Our target is profilin from a Thorarchaeota archaeon, a member of a family of small actin-binding proteins. The site we are looking at takes in a helix near its N-terminus, the loop that follows, and a few residues from much later in the chain.

Here is the target: MESAIDNAWKALYFNNSKFQAFAVSAGSKIIWQTSNWNLVNGIEEIDHSMRSGADISLDGTEYGTVIREKHRYAGTAPDGKGHLLMAQIVGDTWVIAWVEESAIPALALVDLEMAAIGLKGAV

And here is the starting binder, a nanobody of 121 residues: QVQLQESGGGLVQAGGSLRLSCAASGRTDNIDGMGWFRQAPGKEREFVAAINWIRGKINYADSVKGRFTISRDNAKNTVYLQMNSLKPEDTAVYYCAARETDYSGRSTAYWGQGTQVTVSS

The predicted pose of the binder on its target:
């Protein structure tokens, strides 16, 4: 599981180097995260916001919703602080990623969705 | 258009070594990274190693760290994969990939035809 997730991250980064951080969650728990991103203390709020429809807040940054659908999300932070993306793998498991400001969120979200599809049998 | 030419695959005993090469030709001006993926029969293609030209980052799959080394030719869009301490689990078709970023910031990967690596026990 964890080596499959690490492999998916490295493939995603190769395909789109604007991805800077990556994680996998199950409900309000982090299964795996890149060493440069600690979501453990924020994941409960993310999970709650995804269920409630509220904008996602993480580490003091509020991401304005660009795309919110049952299986995917994109949000943009103010002041050039990048984009938060989420795609469902299966059930309550999700990939979560951060991309730099220069990324086009809708296009990066497609790349993240492909990574989620590749992980479906591994989580 | 970018063409990728792989070479160096073959049959080798476990514990042995092989060196794969991949050269990019054609319209290579926008290539900003190259790497290797592999696919064993009945499995999905998996990441092996890559170099990002612009950021200089080198990534390895955990399964090959310490055994495989990716390197780049300073003068050309060519990468090498030195594979040491080979295991039967490394048996796969190895594909070279080149990443091109277009004017809009989107990345596209080009793929080689693959080279077979077979590691016998």
């Amino acid at each position: 599981m964890e080596s499959a997730i690490d492999n998916a991250w490295k493939a995603l980064y190769f395909n789109n180097s604007k991805f800077q951080a990556f994680a996998v969650s199950a409900g309000s728990k982090i299964i795996w995260q890149t060493s440069n991103w600690n979501l453990v203390n924020g994941i409960e709020e993310i999970d709650h916001s995804m269920r409630s429809g509220a904008d996602i807040s993480l580490d003091g940054t509020e991401y304005g919703t660009v795309i919110r659908e049952k299986h995917r999300y994109a949000g943009t932070a103010p002041d050039g602080k990048g984009h938060l993306l989420m795609a469902q793998i299966v059930g309550d498991t999700w990939v979560i990623a951060w991309v730099e400001e220069s990324a086009i969120p809708a296009l990066a979200l497609v790349d993240l969705e492909m990574a989620a599809i590749g992980l479906k049998g591994a989580v | 258009q970018v063409q990728l030419q792989e070479s160096g695959g073959g049959l080798v005993q476990a514990g042995g070594s092989l060196r794969l090469s991949c050269a990019a030709s054609g319209r290579t001006d926008n290539i900003d990274g190259m790497g290797w993926f592999r696919q064993a029969p009945g499995k999905e293609r998996e990441f092996v190693a890559a170099i990002n030209w612009i950021r200089g980052k080198i990534n390895y799959a955990d399964s090959v760290k310490g055994r495989f080394t990716i390197s780049r030719d300073n003068a050309k869009n060519t990468v090498y994969l030195q594979m040491n301490s080979l295991k039967p689990e490394d048996t796969a078709v190895y594909y070279c990939a080149a990443r091109e970023t277009d004017y809009s910031g989107r990345s596209t990967a080009y793929w080689g035809q693959g080279t077979q690596v077979t590691v016998s026990s």

All the structures are predicted, and every verdict on binding is computed from them rather than measured. Numbering runs sequentially along each chain, with no antibody scheme.

At the start, the binder's framework lies against the helix, with Phe47 on the target's Lys10 and Ala11, and Phe37 on its Ala11 and Phe14. The binder's variable loops, the CDRs, add contacts through CDR2 and CDR3. At each step, a script edits the parent sequence, meaning the best design so far, and we compare the result with that parent.

## Step 1: G35T, A98I and R106E

With G35T, A98I and R106E together, predicted binding is greatly reduced. In the parent, the binder's Gly35 in CDR1 and Ala98 in CDR3 only graze the target's Phe14, while its Arg106, also in CDR3, rests on the target's Leu107. The variant cannot be placed reliably on the target. Branched side chains may crowd Phe14, but we cannot separate that from the charge reversal.

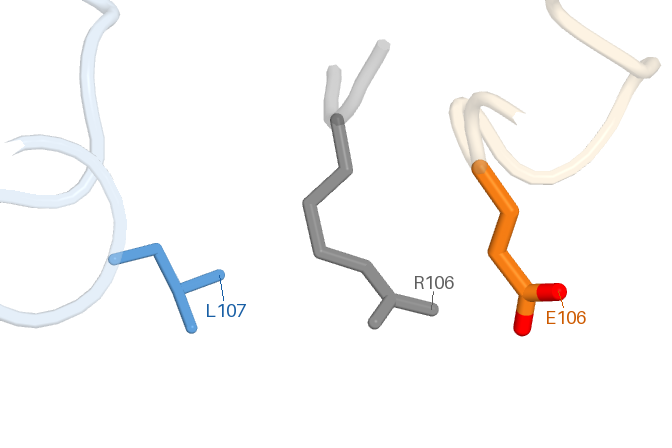
R106E is shown near the target's Leu107, with the variant laid onto the earlier pose, the old side chain gray, the new one orange and the target blue. Only one of the repeated predictions is pictured each time, with dashes for its possible hydrogen bonds; the text goes by what most predictions agree on, which may be fewer bonds.

## Step 2: G35A

G35A makes computed binding go down. The new alanine packs against the target's Phe14, which glycine hardly reached, but the binder's Arg106 loses its contact with the target's Leu107. Perhaps even a methyl group here shifts how the binder sits, so a local gain carries a cost elsewhere.

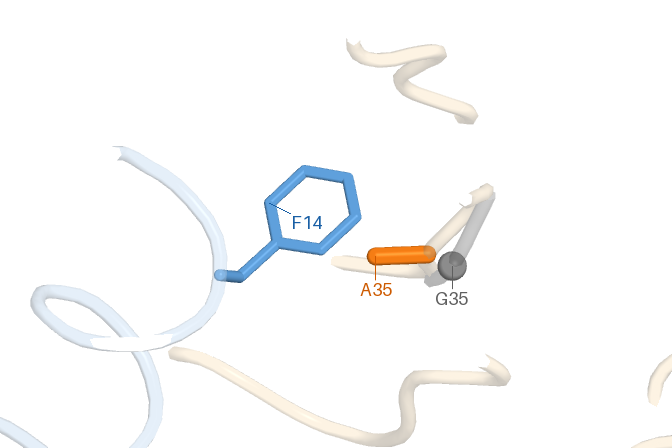
G35A is shown beside the target's Phe14.

## Step 3: I31V

After I31V, predicted binding is essentially unchanged. Neither isoleucine nor valine at this CDR1 position keeps a contact with the target, which probably explains why trimming a carbon matters so little. We keep the parent sequence.

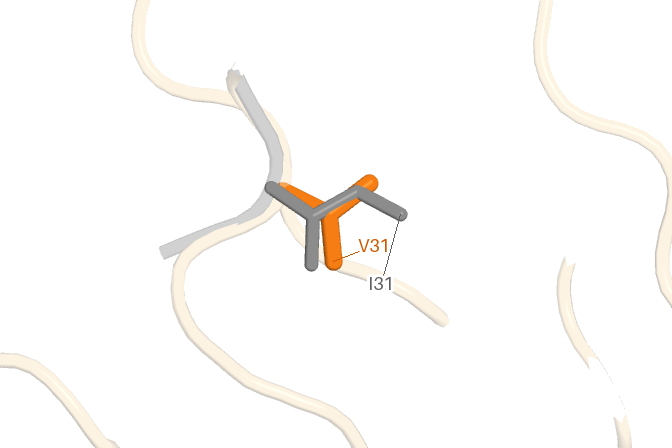
I31V is shown with no target residue close enough to draw.

## Step 4: G33F

G33F is predicted to destabilize the complex severely. The binder's Gly33, in CDR1, lies just within reach of the target's Phe14, and with phenylalanine there the model finds no convincing arrangement of the two proteins. The likely reading is that the gap is too small for a ring.

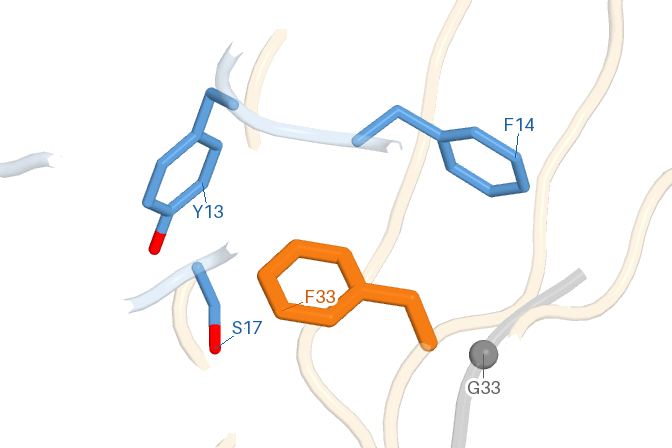
G33F is shown with the target's Tyr13, Phe14 and Ser17.

## Step 5: G35Y, G105M and R106Q

The combination of G35Y, G105M and R106Q is far inferior by the score. Beforehand, the binder's Gly35 and Gly105 brush the target's Phe14 and Lys18, respectively, and its Arg106 lies against the target's Leu107. Afterwards, the placement is too uncertain to read contacts from. Replacing both glycines adds bulk and restricts the backbone, though no single edit can be blamed from this result.

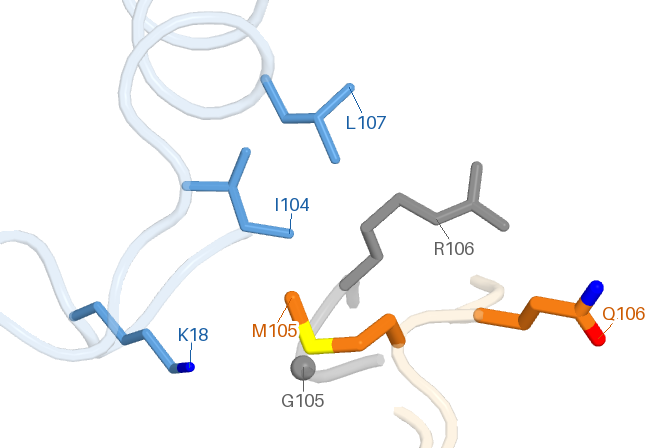
R106Q and G105M are laid onto the earlier pose, near the target's Lys18, Ile104 and Leu107.

## Step 6: G33Y, N59D and S107Q

With G33Y, N59D and S107Q, computed binding goes down sharply. In the parent, the binder's Gly33 skims the target's Phe14, Asn59 packs against the target's Lys10, and Ser107 hydrogen-bonds to the backbone of the target's Asn15. The variant gives no trustworthy complex. An aspartate near a lysine looks attractive, but tyrosine may repeat the crowding we suspect for G33F. Our parent sequence is still the starting design.

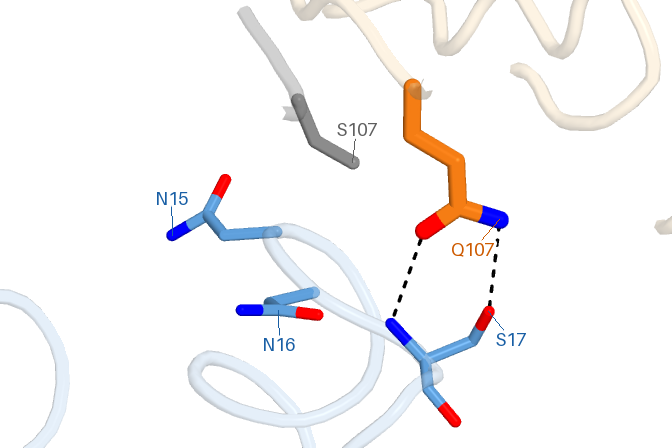
S107Q is shown with the target's Asn15, Asn16 and Ser17.

## Step 7: R99K

With R99K, predicted binding is improved. Arginine at this CDR3 position packs against the target's Phe14 and hydrogen-bonds to its backbone. Lysine gives up that bond but lies against both Phe14 and its neighbour Asn15, while the binder's Arg55 gains a contact with the target's Ser17. A slimmer side chain with the same charge may fit the end of the helix more easily. R99K joins the parent sequence.

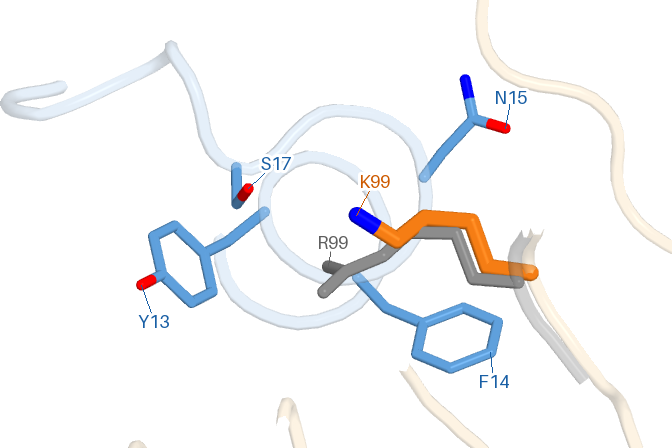
R99K is shown among the target's Tyr13, Phe14, Asn15 and Ser17.

## Step 8: G33A

G33A gives a higher predicted affinity. Where glycine scarcely met the target's Phe14, alanine now sits against it. Recall the aromatic residues tried at this position: the space seems to hold a methyl group but not a ring. We carry G33A forward alongside R99K.

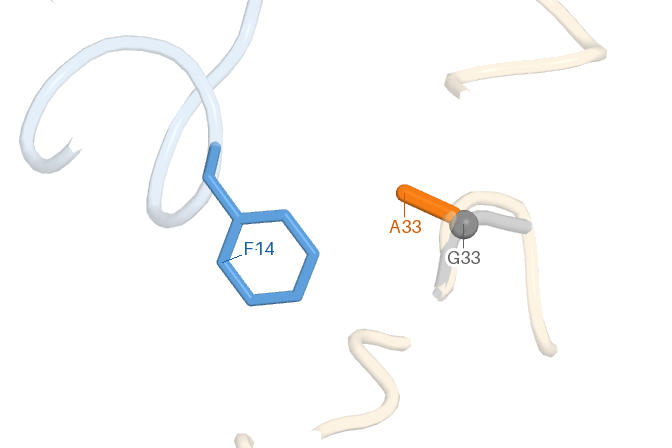
G33A is shown beside the target's Phe14.

## Step 9: D29S

D29S gives a much lower predicted affinity. Neither aspartate nor serine at this CDR1 position makes a lasting contact with the target, so the contacts do not explain the result. An effect on the loop's shape is possible, but that is a guess.

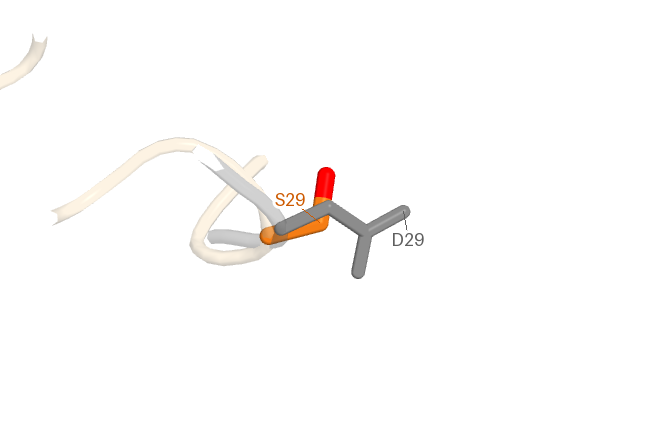
D29S is shown with no target residue near enough to appear.

## Step 10: N52Y

N52Y leaves computed binding about level. Asparagine at this CDR2 position only brushes the target's Ser17, whereas tyrosine packs against the target's Tyr13 and Phe14 and hydrogen-bonds to the Phe14 backbone. Meanwhile, the binder's Arg55 loses the packing and hydrogen bonds it has by now formed with Ser17. Gain and loss appear to cancel, and the parent sequence keeps its asparagine.

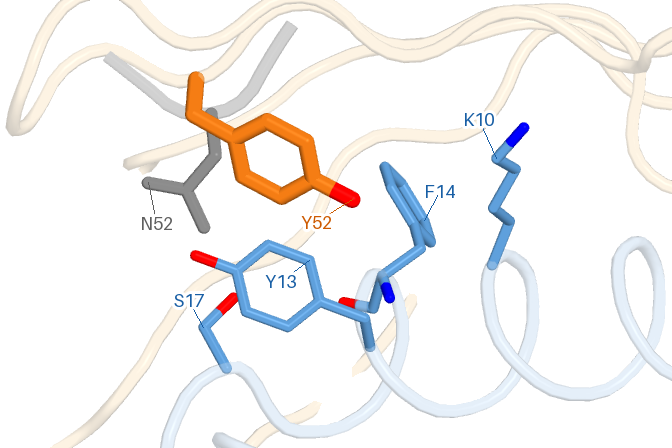
N52Y is shown with the target's Lys10, Tyr13, Phe14 and Ser17.

## Step 11: A97W

For A97W, predicted binding is heavily reduced. The binder's Ala97, at the base of CDR3, already touches the target's Phe14, and with tryptophan no dependable complex emerges. The large indole ring probably takes up the room that Phe14 itself needs.

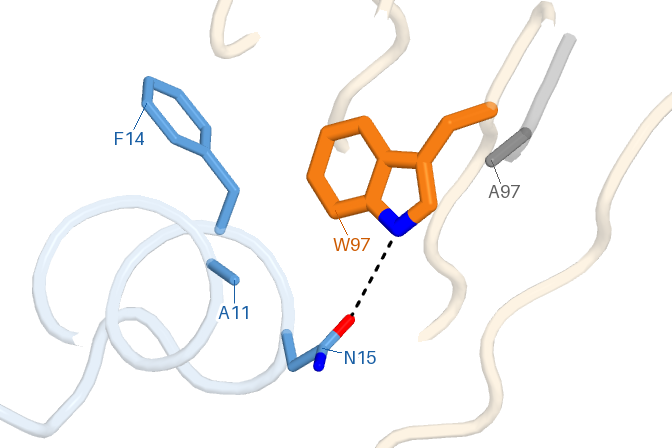
A97W is shown with the target's Ala11, Phe14 and Asn15.

## Step 12: N52R

N52R is predicted to destabilize the complex markedly. We go from an asparagine lightly touching the target's Ser17 to a binder with no settled position. Size alone is an unlikely cause, since tyrosine is tolerated here. Another positive charge in a loop that already holds the binder's Arg55 and Lys57 may be the difficulty.

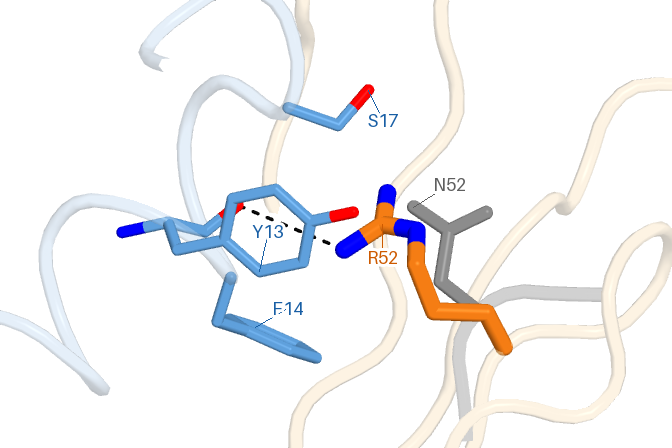
N52R is shown near the target's Tyr13, Phe14 and Ser17.

## Step 13: I54S, R106I and A109V

When I54S, R106I and A109V arrive together, computed binding goes up. Binder position 54, in CDR2, has no persistent target contact before or after. In CDR3, Arg106 has by now lost its hold on the target's Leu107, and isoleucine restores that contact. Valine at 109 packs against the target's Phe14 and Asn15, where alanine only grazed Asn15.

Both CDR3 edits plausibly add nonpolar packing, but none of the three is tested alone, so the credit belongs to the set. All three enter the parent sequence.

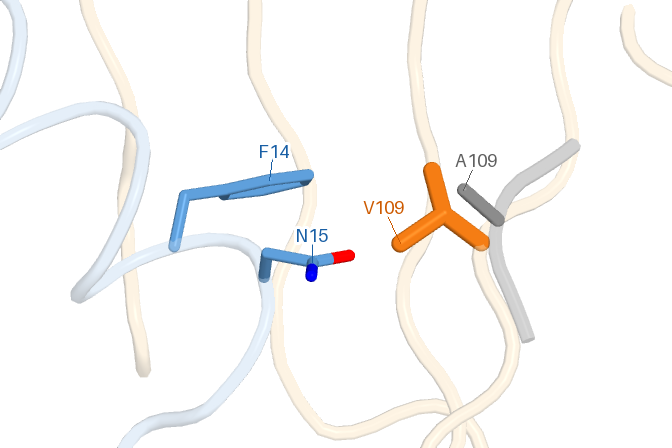
A109V is shown with the target's Phe14 and Asn15.

## Step 14: S104R

S104R is about even with the parent by the score. The binder's Ser104, in CDR3, makes glancing contact with the target's Ile104, and arginine finds no steady partner. The longer side chain may simply point into solvent, and the edit is not kept.

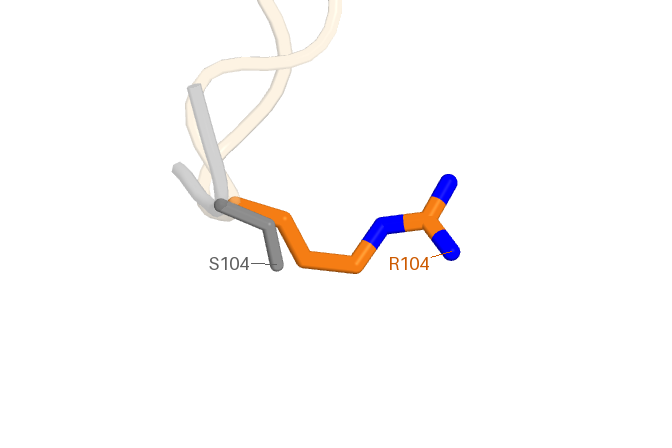
S104R is shown with no target residue within drawing distance.

## Step 15: A33R

A33R sends computed binding steeply down. Like alanine, arginine packs against the target's Phe14, and it adds hydrogen bonds to that residue's backbone and to the target's Ser17. However, the binder's Arg55 loses its packing and hydrogen bonds with Ser17. The new arginine may displace it while forcing bulk and charge into a tight space. Notice that new hydrogen bonds need not mean a better interface.

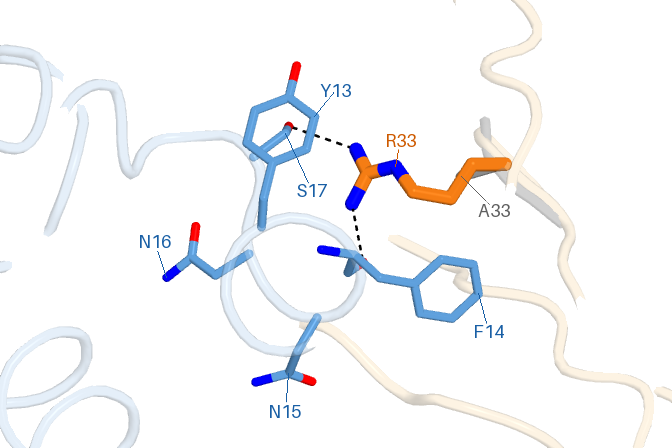
A33R is shown with the target's Tyr13, Phe14, Asn15, Asn16 and Ser17.

## Step 16: G35Y

With G35Y alone, predicted affinity is far lower. Glycine sits at the edge of the target's Phe14, and tyrosine leaves the binder without a credible placement. This isolates an edit from step 5, although in a newer parent. Every variant with a side chain at binder position 35 has fared worse, which suggests that Phe14 needs the room glycine leaves.

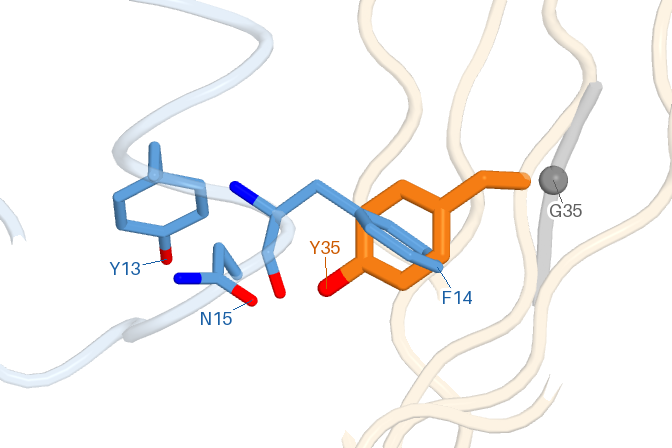
G35Y is laid onto the earlier pose, beside the target's Tyr13, Phe14 and Asn15.

## Step 17: N52Y

On the current parent sequence, N52Y leaves predicted binding much the same. Asparagine now skims the target's Tyr13 and Ser17. Tyrosine again lies against the target's Tyr13 and Phe14 and bonds to the Phe14 backbone, and again the binder's Arg55 lets go of Ser17. It looks like the same even trade as in step 10, so asparagine stays.

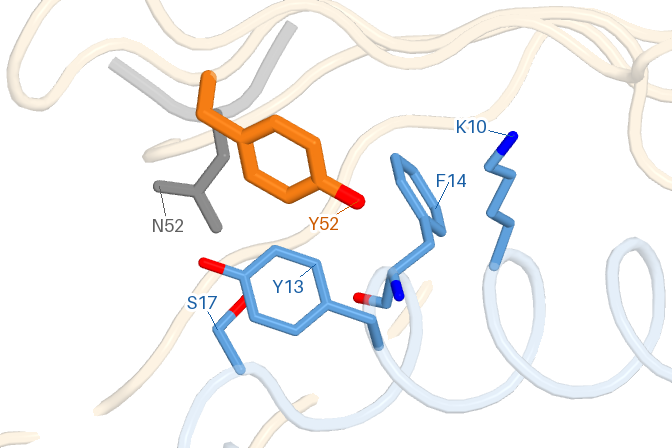
N52Y is shown among the target's Lys10, Tyr13, Phe14 and Ser17.

## Step 18: V109I

With V109I, predicted affinity hardly moves. Valine and isoleucine both rest against the target's Phe14 and Asn15, so the extra carbon seems to fit without adding anything useful. The parent sequence keeps valine.

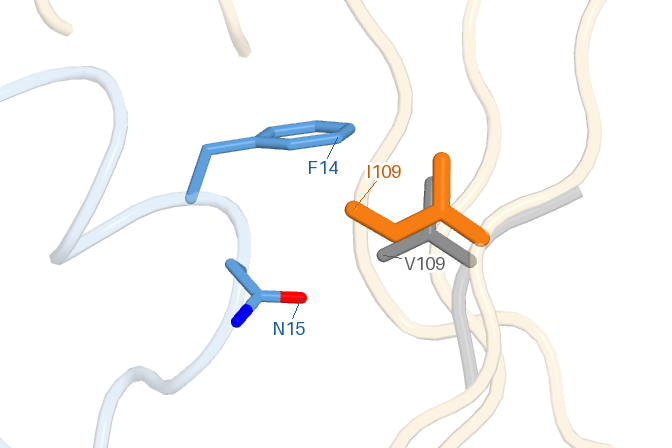
V109I is shown beside the target's Phe14 and Asn15.

## The final design and what the target favors

The best design overall comes from step 13 and carries G33A, I54S, R99K, R106I and A109V. Its predicted binding is greatly improved over the start, and its interface is modelled with confidence.

Here is its sequence: QVQLQESGGGLVQAGGSLRLSCAASGRTDNIDAMGWFRQAPGKEREFVAAINWSRGKINYADSVKGRFTISRDNAKNTVYLQMNSLKPEDTAVYYCAAKETDYSGISTVYWGQGTQVTVSS

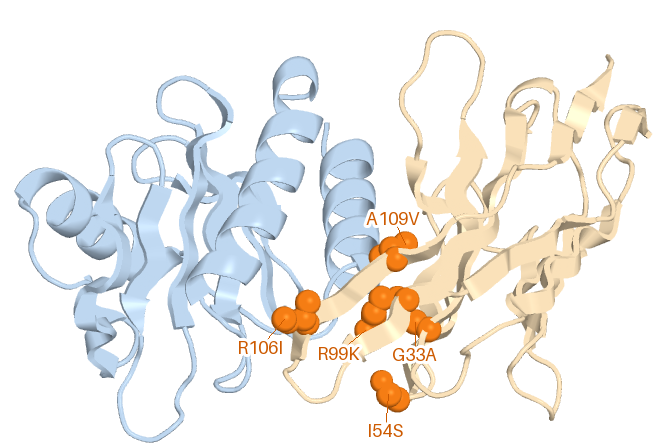
The whole final complex is shown with the target pale blue, the binder pale orange and the side chains that differ from the start as orange spheres.

So what does this profilin want from a binder? Above all, the predictions favor a snug, largely nonpolar pocket around its Phe14. The binder builds that from Ala33, Phe37, Ala50, Ala97, Lys99 and Val109, with Gly35 apparently leaving room. Alanine is the best of the residues tried at 33, and valine and isoleucine serve about equally at 109. Lysine is preferred to arginine at 99, where in the final model it also hydrogen-bonds to the target's Ser17.

Around that pocket, the favored design matches polar with polar and nonpolar with nonpolar. The binder's Arg55 hydrogen-bonds to the target's Ser17 and forms a salt bridge with the target's Glu100, while the binder's Ile106 meets the target's Leu107. Along the helix, the binder's Phe47, Asn59, Tyr60 and Asp62 hold the target's Lys10, and the binder's Lys57 lies on the target's Tyr13. These helix contacts are present in both the first and final designs, though no step tests them singly.

The predictions argue against any side chain at binder position 35, bulky ones at 33 or 97, arginine at 52, and serine in place of Asp29. They favor modest adjustments that close the gaps around the target's Phe14 while preserving the contacts beside it.